# Shaping a nanobody for the CUB domain of procollagen C-endopeptidase enhancer 2

The target is a CUB domain of human procollagen C-endopeptidase enhancer 2. The site spans several strands and their neighbouring loops, where exposed hydrophobic side chains lie beside charged and polar ones.

Target sequence: CGGILTGESGFIGSEGFPGVYPPNSKCTWKITVPEGKVVVLNFRFIDLESDNLCRYDFVDVYNGHANGQRIGRFCGTFRPGALVSSGNKMMVQMISDANTAGNGFMAMFSAA

Starting nanobody: DVQLVESGGGLVQAGGSLRLSCAASGFTESTVMDYWGRQAPGKGREWVSGIWSYDGVPAYASSVKGRFTISRDNAKNTLYLQMNNLKPEDTALYYCAKLTESIDSLGRRKYYTYWGQGTQVTVSS

This is the structural model for those sequences.
């Protein structure tokens, strides 16, 4: 799961999408768009086990590929608005725990 | 009664091309995505390409981007997948599918997946 993605556009999504995502997993996507542009990430689908703090199953989105600031944490079924990185790199992480159900997520990225 | 019927699969040499078709009928739920998936022997389902109803924009898995092109003829309610530059690792049962949504009486969003029987694509080296 996870991967390294480069280019003007692409997609990322949970393993088995659309369908139940693996338990006890951590998947990381590192996105790079051309220099001089930023990454715009749009969730097309999200259905992760929700709780008020997204403590158990969630997708985190970060600026950069390593020590960047977290842009947000998401769970549930409500699609967030577009997420924009500060530079040409973005990282997305999906975390799941042992006892969850949901249909996963899918997001598209583009360069702007 | 909902129905998804694929056609166009077959045996092709590496580097070759195939065009898959999928006719849909009987759907009354709101569509989230029309898509193609595939399942290679001994593997789980893999999402390949889809078109989002939200804005009609196609999306591709990285393994097929640049080689496959998805399209939809709304008048014929038919989904297509043009597969070029095929590789042996593209060998799989290809199925068209539809992800739908409804909202229940409590306002909760529910998602449903429908898929056809599939059409076999075999790519020889």
């Amino acid at each position: 799961c996870g991967g390294i993605l480069t280019g003007e556009s692409g997609f990322i999504g949970s393993e088995g999408f659309p369908g139940v995502y693996p338990p006890n997993s951590k998947c990381t996507w590192k996105i790079t768009v051309p220099e001089g542009k930023v990454v715009v990430l749009n969730f097309r689908f999200i259905d992760l086990e929700s709780d008020n703090l997204c403590r158990y199953d969630f997708v985190d989105v970060y600026n950069g590929h390593a020590n960047g600031q977290r842009i947000g944490r998401f769970c549930g079924t409500f699609r967030p608005g577009a997420l924009v990185s500060s530079g040409n790199k973005m990282m997305v992480q999906m975390i799941s725990d042992a006892n969850t159900a949901g249909n996963g997520f899918m997001a598209m990225f583009s360069a702007a | 009664d909902v129905q998804l019927v694929e056609s166009g699969g077959g045996l092709v040499q590496a580097g070759g091309s195939l065009r898959l078709s999928c006719a849909a009928s009987g759907f009354t739920e709101s569509t989230v995505m029309d898509y193609w998936g595939r399942q290679a022997p001994g593997k789980g389902r893999e999402w390949v390409s889809g078109i989002w109803s939200y804005d009609g924009v196609p999306a591709y898995a990285s393994s097929v981007k640049g080689r496959f092109t998805i399209s939809r003829d709304n008048a014929k309610n038919t989904l297509y997948l043009q597969m070029n530059n095929l590789k042996p690792e593209d060998t799989a049962l290809y199925y068209c599918a539809k992800l739908t949504e409804s909202i229940d009486s409590l306002g909760r969003r529910k998602y449903y997946t429908y898929w056809g029987q599939g059409t076999q694509v075999t790519v020889s080296s």

Every structure and outcome here reflects a computed view of the interface, not an experiment. Numbering runs sequentially along each chain, without an antibody scheme. Each step makes substitutions in the parent sequence, the best binder so far, and residues belong to the binder unless assigned to the target.

## Step 1

What happens with Pro58→Leu in CDR2, plus Leu99→Ile and Tyr111→Trp in CDR3?

Result: Predicted binding is weaker, so the starting design stays. In it, Pro58 grazes target Met108, Leu99 rests against target Pro18 and Phe45, and Tyr111 meets target Phe45 and Asp47. Altered branching and a larger ring might crowd this patch, but the variant cannot be placed reliably enough to tell.

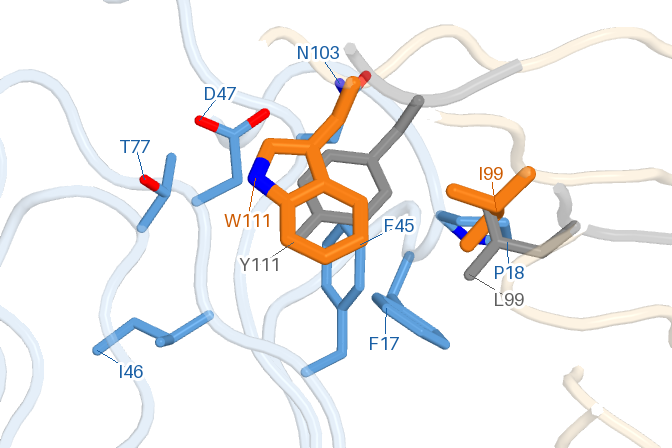
Tyr111→Trp and Leu99→Ile near target Pro18, Phe45 and Asp47, with old side chains gray, new ones orange and target residues blue. Only one of the repeated predictions is pictured each time, with dashes for its possible hydrogen bonds; only those that persist from model to model count as bonds in the text.

## Step 2

How does Trp52→Asp in CDR2 fare?

Result: The substitution is predicted to be damaging and is dropped. Trp52 spans target Phe17, Arg44, Phe45 and Met106, whereas the variant has no dependable placement. Aspartate could in principle pair with the arginine, but a small charged group is probably a poor cover for this largely hydrophobic surface.

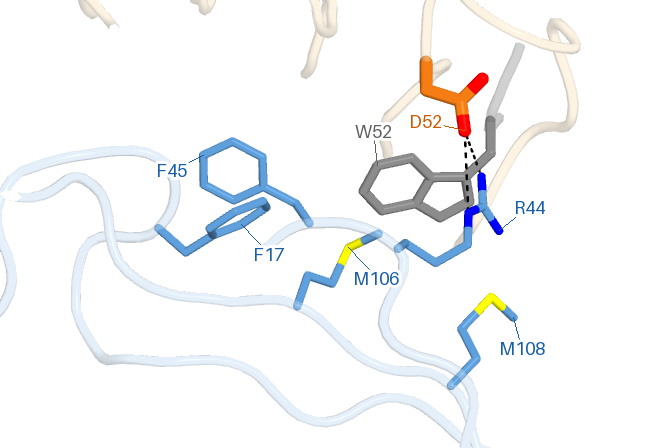
Trp52→Asp beside target Phe17, Arg44, Phe45 and Met106.

## Step 3

What follows from Tyr35→Met, Ala59→Val and Thr113→Trp, one in each CDR?

Result: The variant is predicted to bind far more weakly and is discarded. In the parent sequence, Tyr35 leans on target Pro18, Thr113 skims the same proline, and Ala59 sits against target Met108. With the new arrangement uncertain, either the lost ring or the added bulk could be responsible.

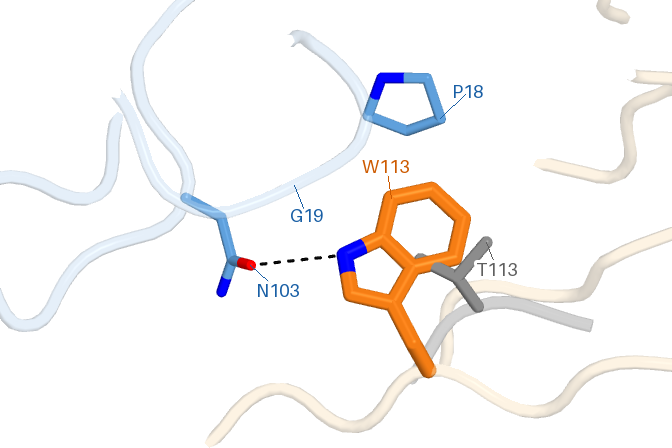
Thr113→Trp near target Pro18, Gly19 and Asn103.

## Step 4

What if CDR3 takes Leu99→His, Arg109→Tyr and Tyr111→Ala?

Result: Predicted binding is much weaker, and the parent sequence stands. Arg109 only brushes target Thr77, but Leu99 and Tyr111 both cover target Phe45. Making one polar and shortening the other may uncover that ring, though no trustworthy complex emerges to confirm it.

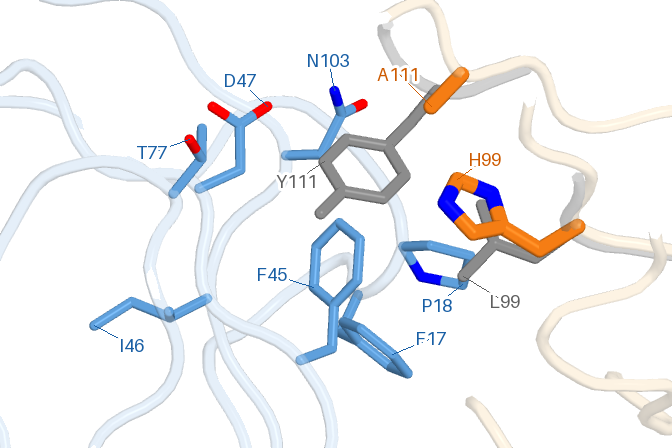
Leu99→His and Tyr111→Ala, laid onto the earlier design's pose, near target Pro18, Phe45 and Asp47.

## Step 5

What does Tyr111→His do alone?

Result: Predicted binding is stronger, and this becomes the parent sequence. His111 keeps the contacts with target Phe45 and Asp47, adds a hydrogen bond to that aspartate, and reaches target Thr77. Arg109 also settles against that threonine, while framework Lys65 loses its hydrogen bond to target Ser9. The more compact ring may fit better, and the contacts alone cannot say how much the new bond contributes.

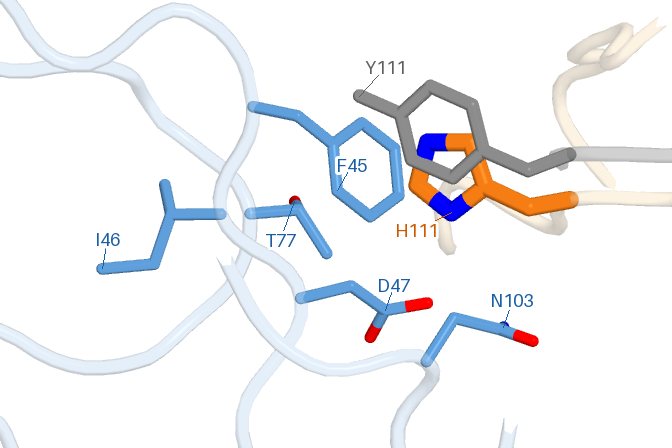
Tyr111→His among target Phe45, Asp47 and Thr77.

## Step 6

How does Tyr54→Asp in CDR2 combine with His111→Tyr?

Result: The pair is predicted to be damaging, and neither is kept. Tyr54 hydrogen-bonds to target Arg44 and lies against both it and target Arg79; Asp54 forms salt bridges with the two instead. Tyr111 lacks the bond to target Asp47, and Arg109 loses its hold on target Thr77. Reversing the previous gain could explain the decline, so the worth of the salt bridges remains unclear.

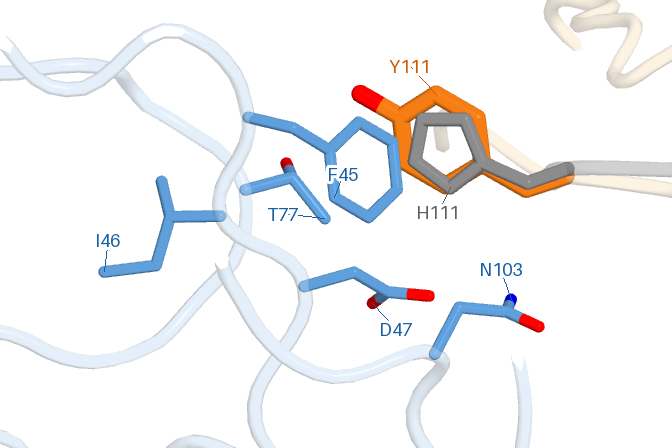
His111→Tyr beside target Phe45, Asp47 and Thr77.

## Step 7

What comes of Tyr35→Asp, Asp55→Gly and Arg109→Asn?

Result: Predicted binding is far weaker, so all three are dropped. The original side chains supply a ring against target Pro18, a salt bridge to target Arg44 and contact with target Thr77, respectively. The variant's position is unresolved, plausibly because three separate supports change at once.

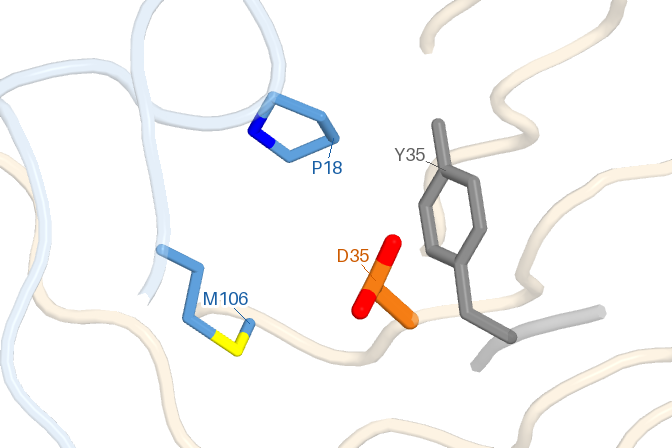
Tyr35→Asp near target Pro18 and Met106.

## Step 8

Where do Tyr54→Pro and Arg109→Gln lead?

Result: This nanobody is predicted to bind more weakly and is set aside. Pro54 makes no lasting contact where tyrosine engages target Arg44 and Arg79. Val32 also loses target Phe45, and Leu99 loses target Pro18. Gln109 hydrogen-bonds to target Thr77 and Val57 gains contact with target Arg44 and Met108, but these apparently do not compensate.

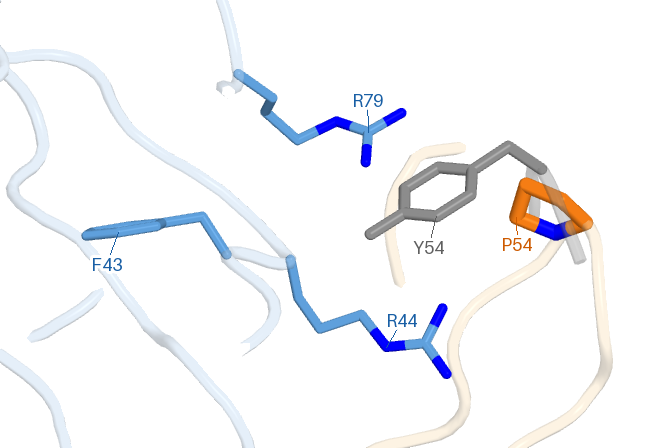
Tyr54→Pro beside target Phe43, Arg44 and Arg79.

## Step 9

What about two phenylalanines, Tyr54→Phe and Thr113→Phe?

Result: Predicted binding is weaker, leaving the parent sequence in place. Phe54 still lies against target Arg44 but loses the hydrogen bond and the contact with target Arg79. Phe113 meets target Pro18 and Asn103, and framework Trp47 reaches that proline, while Leu99 leaves it and Val32 leaves target Phe45. The missing hydroxyl or the rearranged packing could account for the loss.

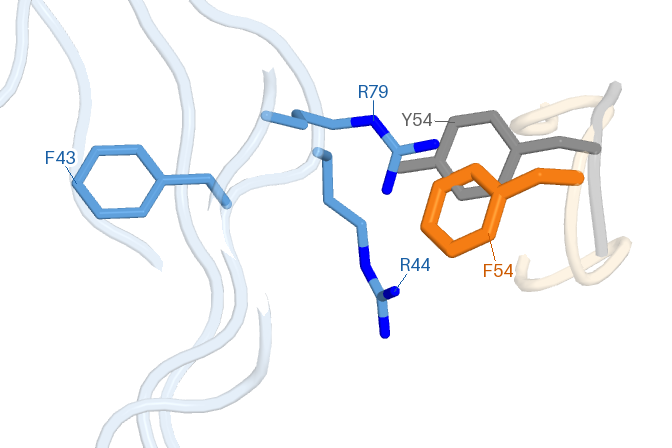
Tyr54→Phe near target Phe43, Arg44 and Arg79.

## Step 10

How do Val57→Tyr in CDR2 and Thr113→Asn in CDR3 fare?

Result: Together they are predicted to be advantageous, and both are carried forward. The old side chains hardly reach the target. Now Tyr57 lies across target Arg44 and Met108, while Asn113 hydrogen-bonds to target Asn103 and the backbone of target Pro18. A small amide seems well suited to these polar partners, although neither substitution is tested alone.

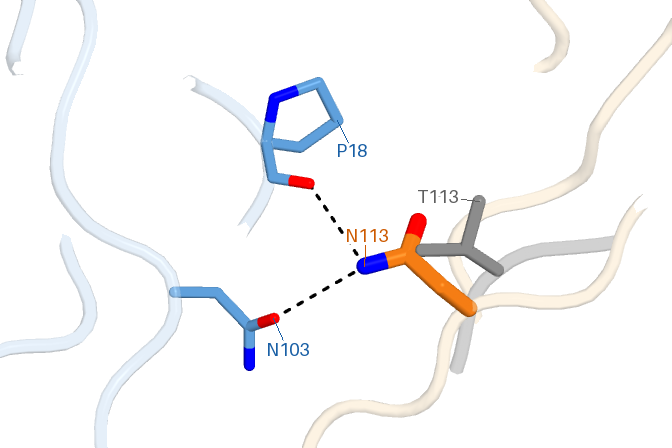
Thr113→Asn beside target Pro18 and Asn103.

## Step 11

What is the effect of Asp55→Glu, Tyr57→Trp and Leu99→Phe?

Result: The set is predicted to be severely damaging and is rejected. In the parent sequence, Asp55 pairs with target Arg44, Tyr57 covers target Arg44 and Met108, and Leu99 meets target Pro18 and Phe45. Each replacement has similar chemistry but is larger, which suggests crowding, though there is no reliable structure to inspect.

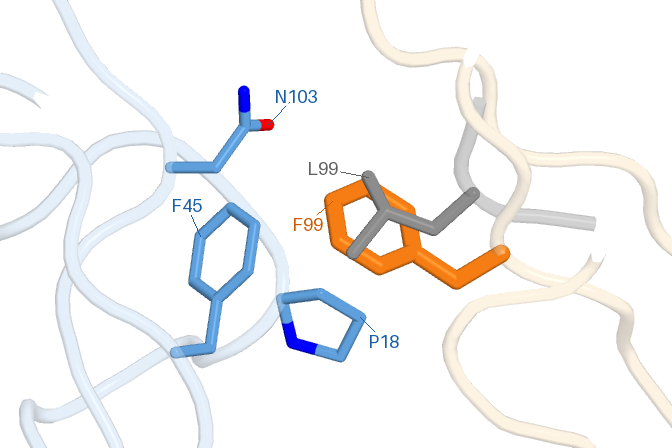
Leu99→Phe near target Pro18, Phe45 and Asn103.

## Step 12

What do Tyr57→Leu and Arg109→Pro bring?

Result: The variant is predicted to bind more weakly and is not retained. Leu57 only skims target Arg44 and misses target Met108, while Pro109 maintains contact with target Thr77. Lost packing may matter, but so may proline's restriction of the CDR3 backbone.

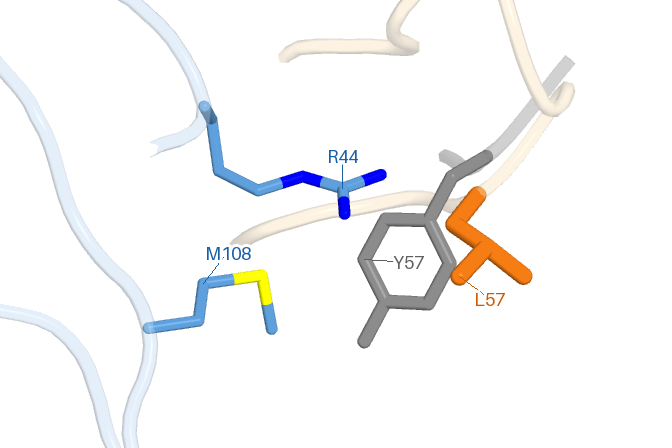
Tyr57→Leu beside target Arg44 and Met108.

## Step 13

What happens with Tyr112→Lys in CDR3?

Result: It is predicted to be tolerated, with about the same binding, and the parent sequence keeps Tyr112. Neither side chain touches the target consistently, which probably explains why so large a chemical change matters so little.

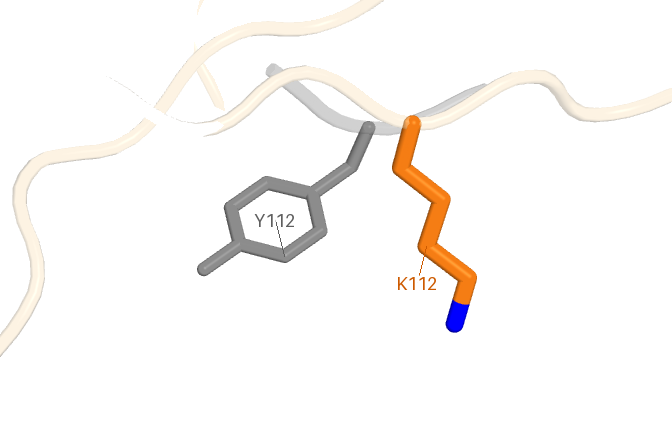
Tyr112→Lys, with no target residue close enough to be drawn.

## Step 14

How does His111→Phe compare?

Result: Predicted binding is essentially unchanged, and His111 stays. Phenylalanine preserves the contacts with target Phe45, Asp47 and Thr77 without hydrogen-bonding to the aspartate, so that bond appears dispensable. Histidine's earlier edge over tyrosine may instead reflect fit, since both histidine and phenylalanine lack the projecting hydroxyl.

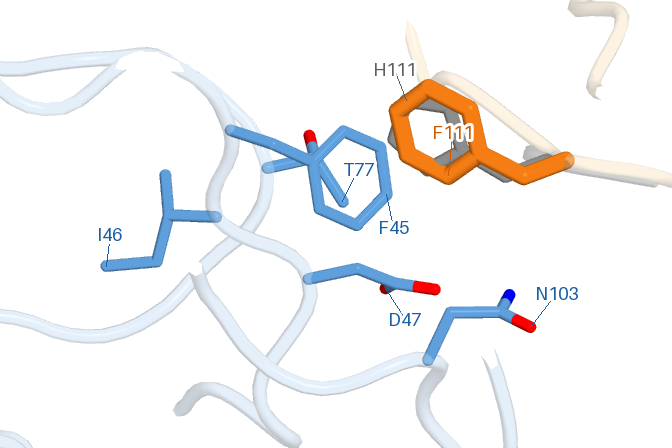
His111→Phe among target Phe45, Asp47 and Thr77.

## Step 15

What follows from Trp52→Phe, Tyr57→Gly and Tyr112→Lys?

Result: The nanobody is predicted to bind more tightly, and all three enter the parent sequence. Phe52 retains target Arg44 and Met106 but gives up target Phe17 and Phe45, while Trp47 picks up target Phe17. Gly57 scarcely reaches target Arg44, and Lys112 stays out of the interface. The contacts do not readily explain the gain; perhaps a less bulky CDR2 seats more comfortably.

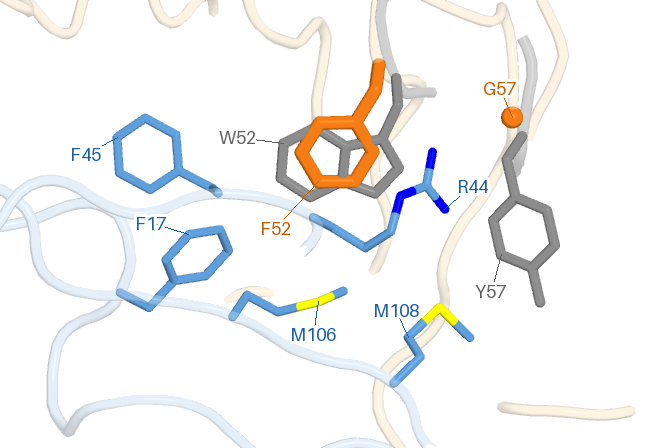
Trp52→Phe and Tyr57→Gly near target Phe17, Arg44, Phe45, Met106 and Met108.

## Step 16

Where do Tyr35→Thr and Leu99→Lys lead?

Result: Predicted binding is much weaker, and both are discarded. Lys99 keeps leucine's contact with target Phe45, touches target Pro18, and hydrogen-bonds to that proline's backbone and to target Asn103. Thr35, however, hardly reaches the proline, and Tyr54 and Asn113 lose their bonds to the target backbone. Burying a charge or removing the ring may outweigh the new contacts here and elsewhere.

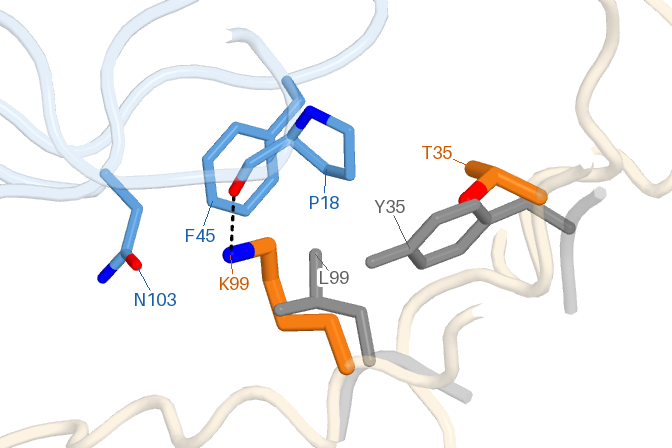
Leu99→Lys and Tyr35→Thr beside target Pro18, Phe45 and Asn103.

## Step 17

What does Met33→Arg do in CDR1?

Result: This single substitution is predicted to be highly damaging, so Met33 remains. Methionine nestles against target Phe17 and Pro18, whereas the variant cannot be positioned with confidence. Those nonpolar side chains probably offer arginine's charge nothing in exchange for the water it would lose.

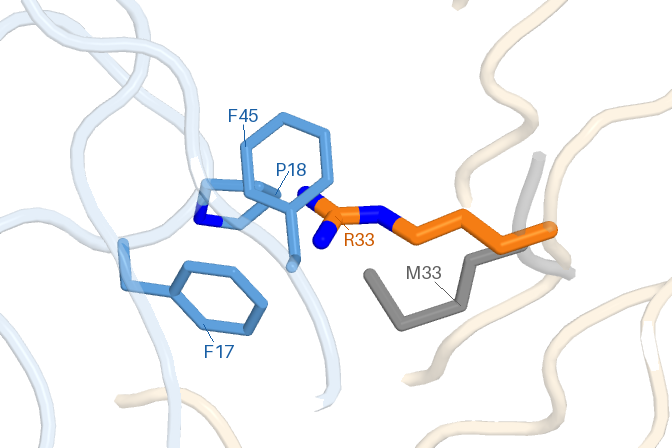
Met33→Arg, laid onto the earlier design's pose, near target Phe17, Pro18 and Phe45.

## Step 18

How do Phe52→Trp, Gly57→Leu and His111→Tyr combine?

Result: The variant is predicted to bind far more weakly, and the parent sequence stands. Trp52 regains target Phe17 and Phe45, and Tyr54 adds packing against target Arg44, which Leu57 merely brushes. Tyr111 loses the bond to target Asp47, and Arg109 again parts from target Thr77. Tyrosine at 111 is a likely contributor, given step 5, but added CDR2 bulk may share the blame.

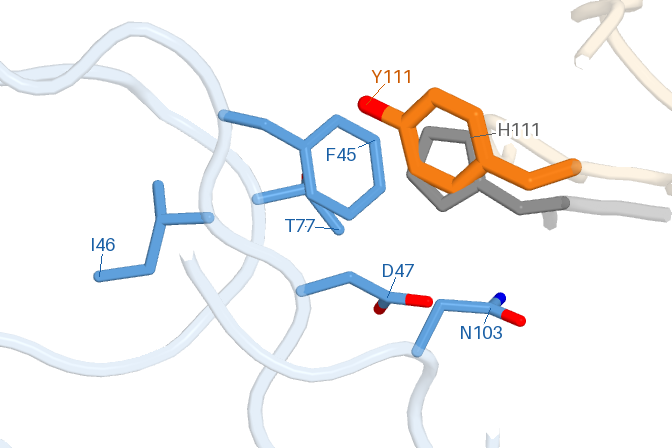
His111→Tyr near target Phe45, Asp47 and Thr77.

## What does this target want from a binder?

The best design comes from step 15, with a confidently modelled interface and predicted binding far stronger than at the start. Its net substitutions are Trp52→Phe, Val57→Gly, Tyr111→His, Tyr112→Lys and Thr113→Asn.

Final sequence: DVQLVESGGGLVQAGGSLRLSCAASGFTESTVMDYWGRQAPGKGREWVSGIFSYDGGPAYASSVKGRFTISRDNAKNTLYLQMNNLKPEDTALYYCAKLTESIDSLGRRKHKNYWGQGTQVTVSS

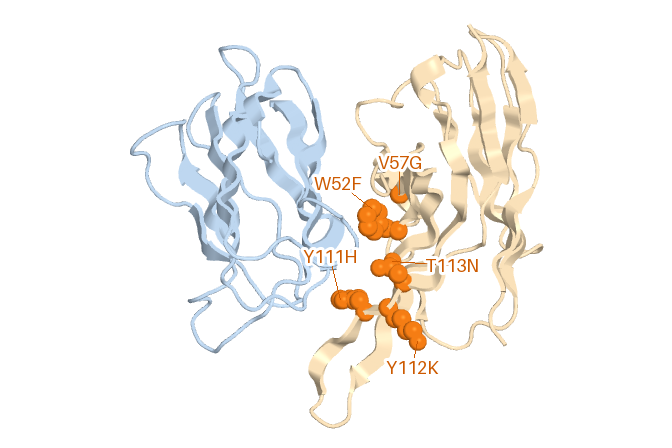
The whole final complex, with the target pale blue, the binder pale orange and side chains that differ from the start as orange spheres.

The predictions favor hydrophobic cover over the target's nonpolar patch. Met33 and Tyr35 meet target Pro18, Val32 and Leu99 meet target Phe45, and Trp47 spans target Phe11, Phe17 and Met106. Position 52 suits an aromatic ring against target Arg44 and Met106.

Around that patch, they favor matched polar partners: Tyr54 and Asp55 for target Arg44, and Asn113 for the backbone of target Pro18, with Arg109 resting against target Thr77. Much of this evidence comes from combined substitutions. Single substitutions support histidine or phenylalanine at 111, and either tyrosine or lysine at 112. Position 57 can do without a side chain, at least alongside Phe52.

They argue against arginine at 33, aspartate at 52 and tyrosine at 111, and, less directly, against replacing Tyr35, Tyr54, Asp55 or Leu99. Extra contacts do not guarantee stronger predicted binding, especially when they bring bulk or charge into the hydrophobic patch.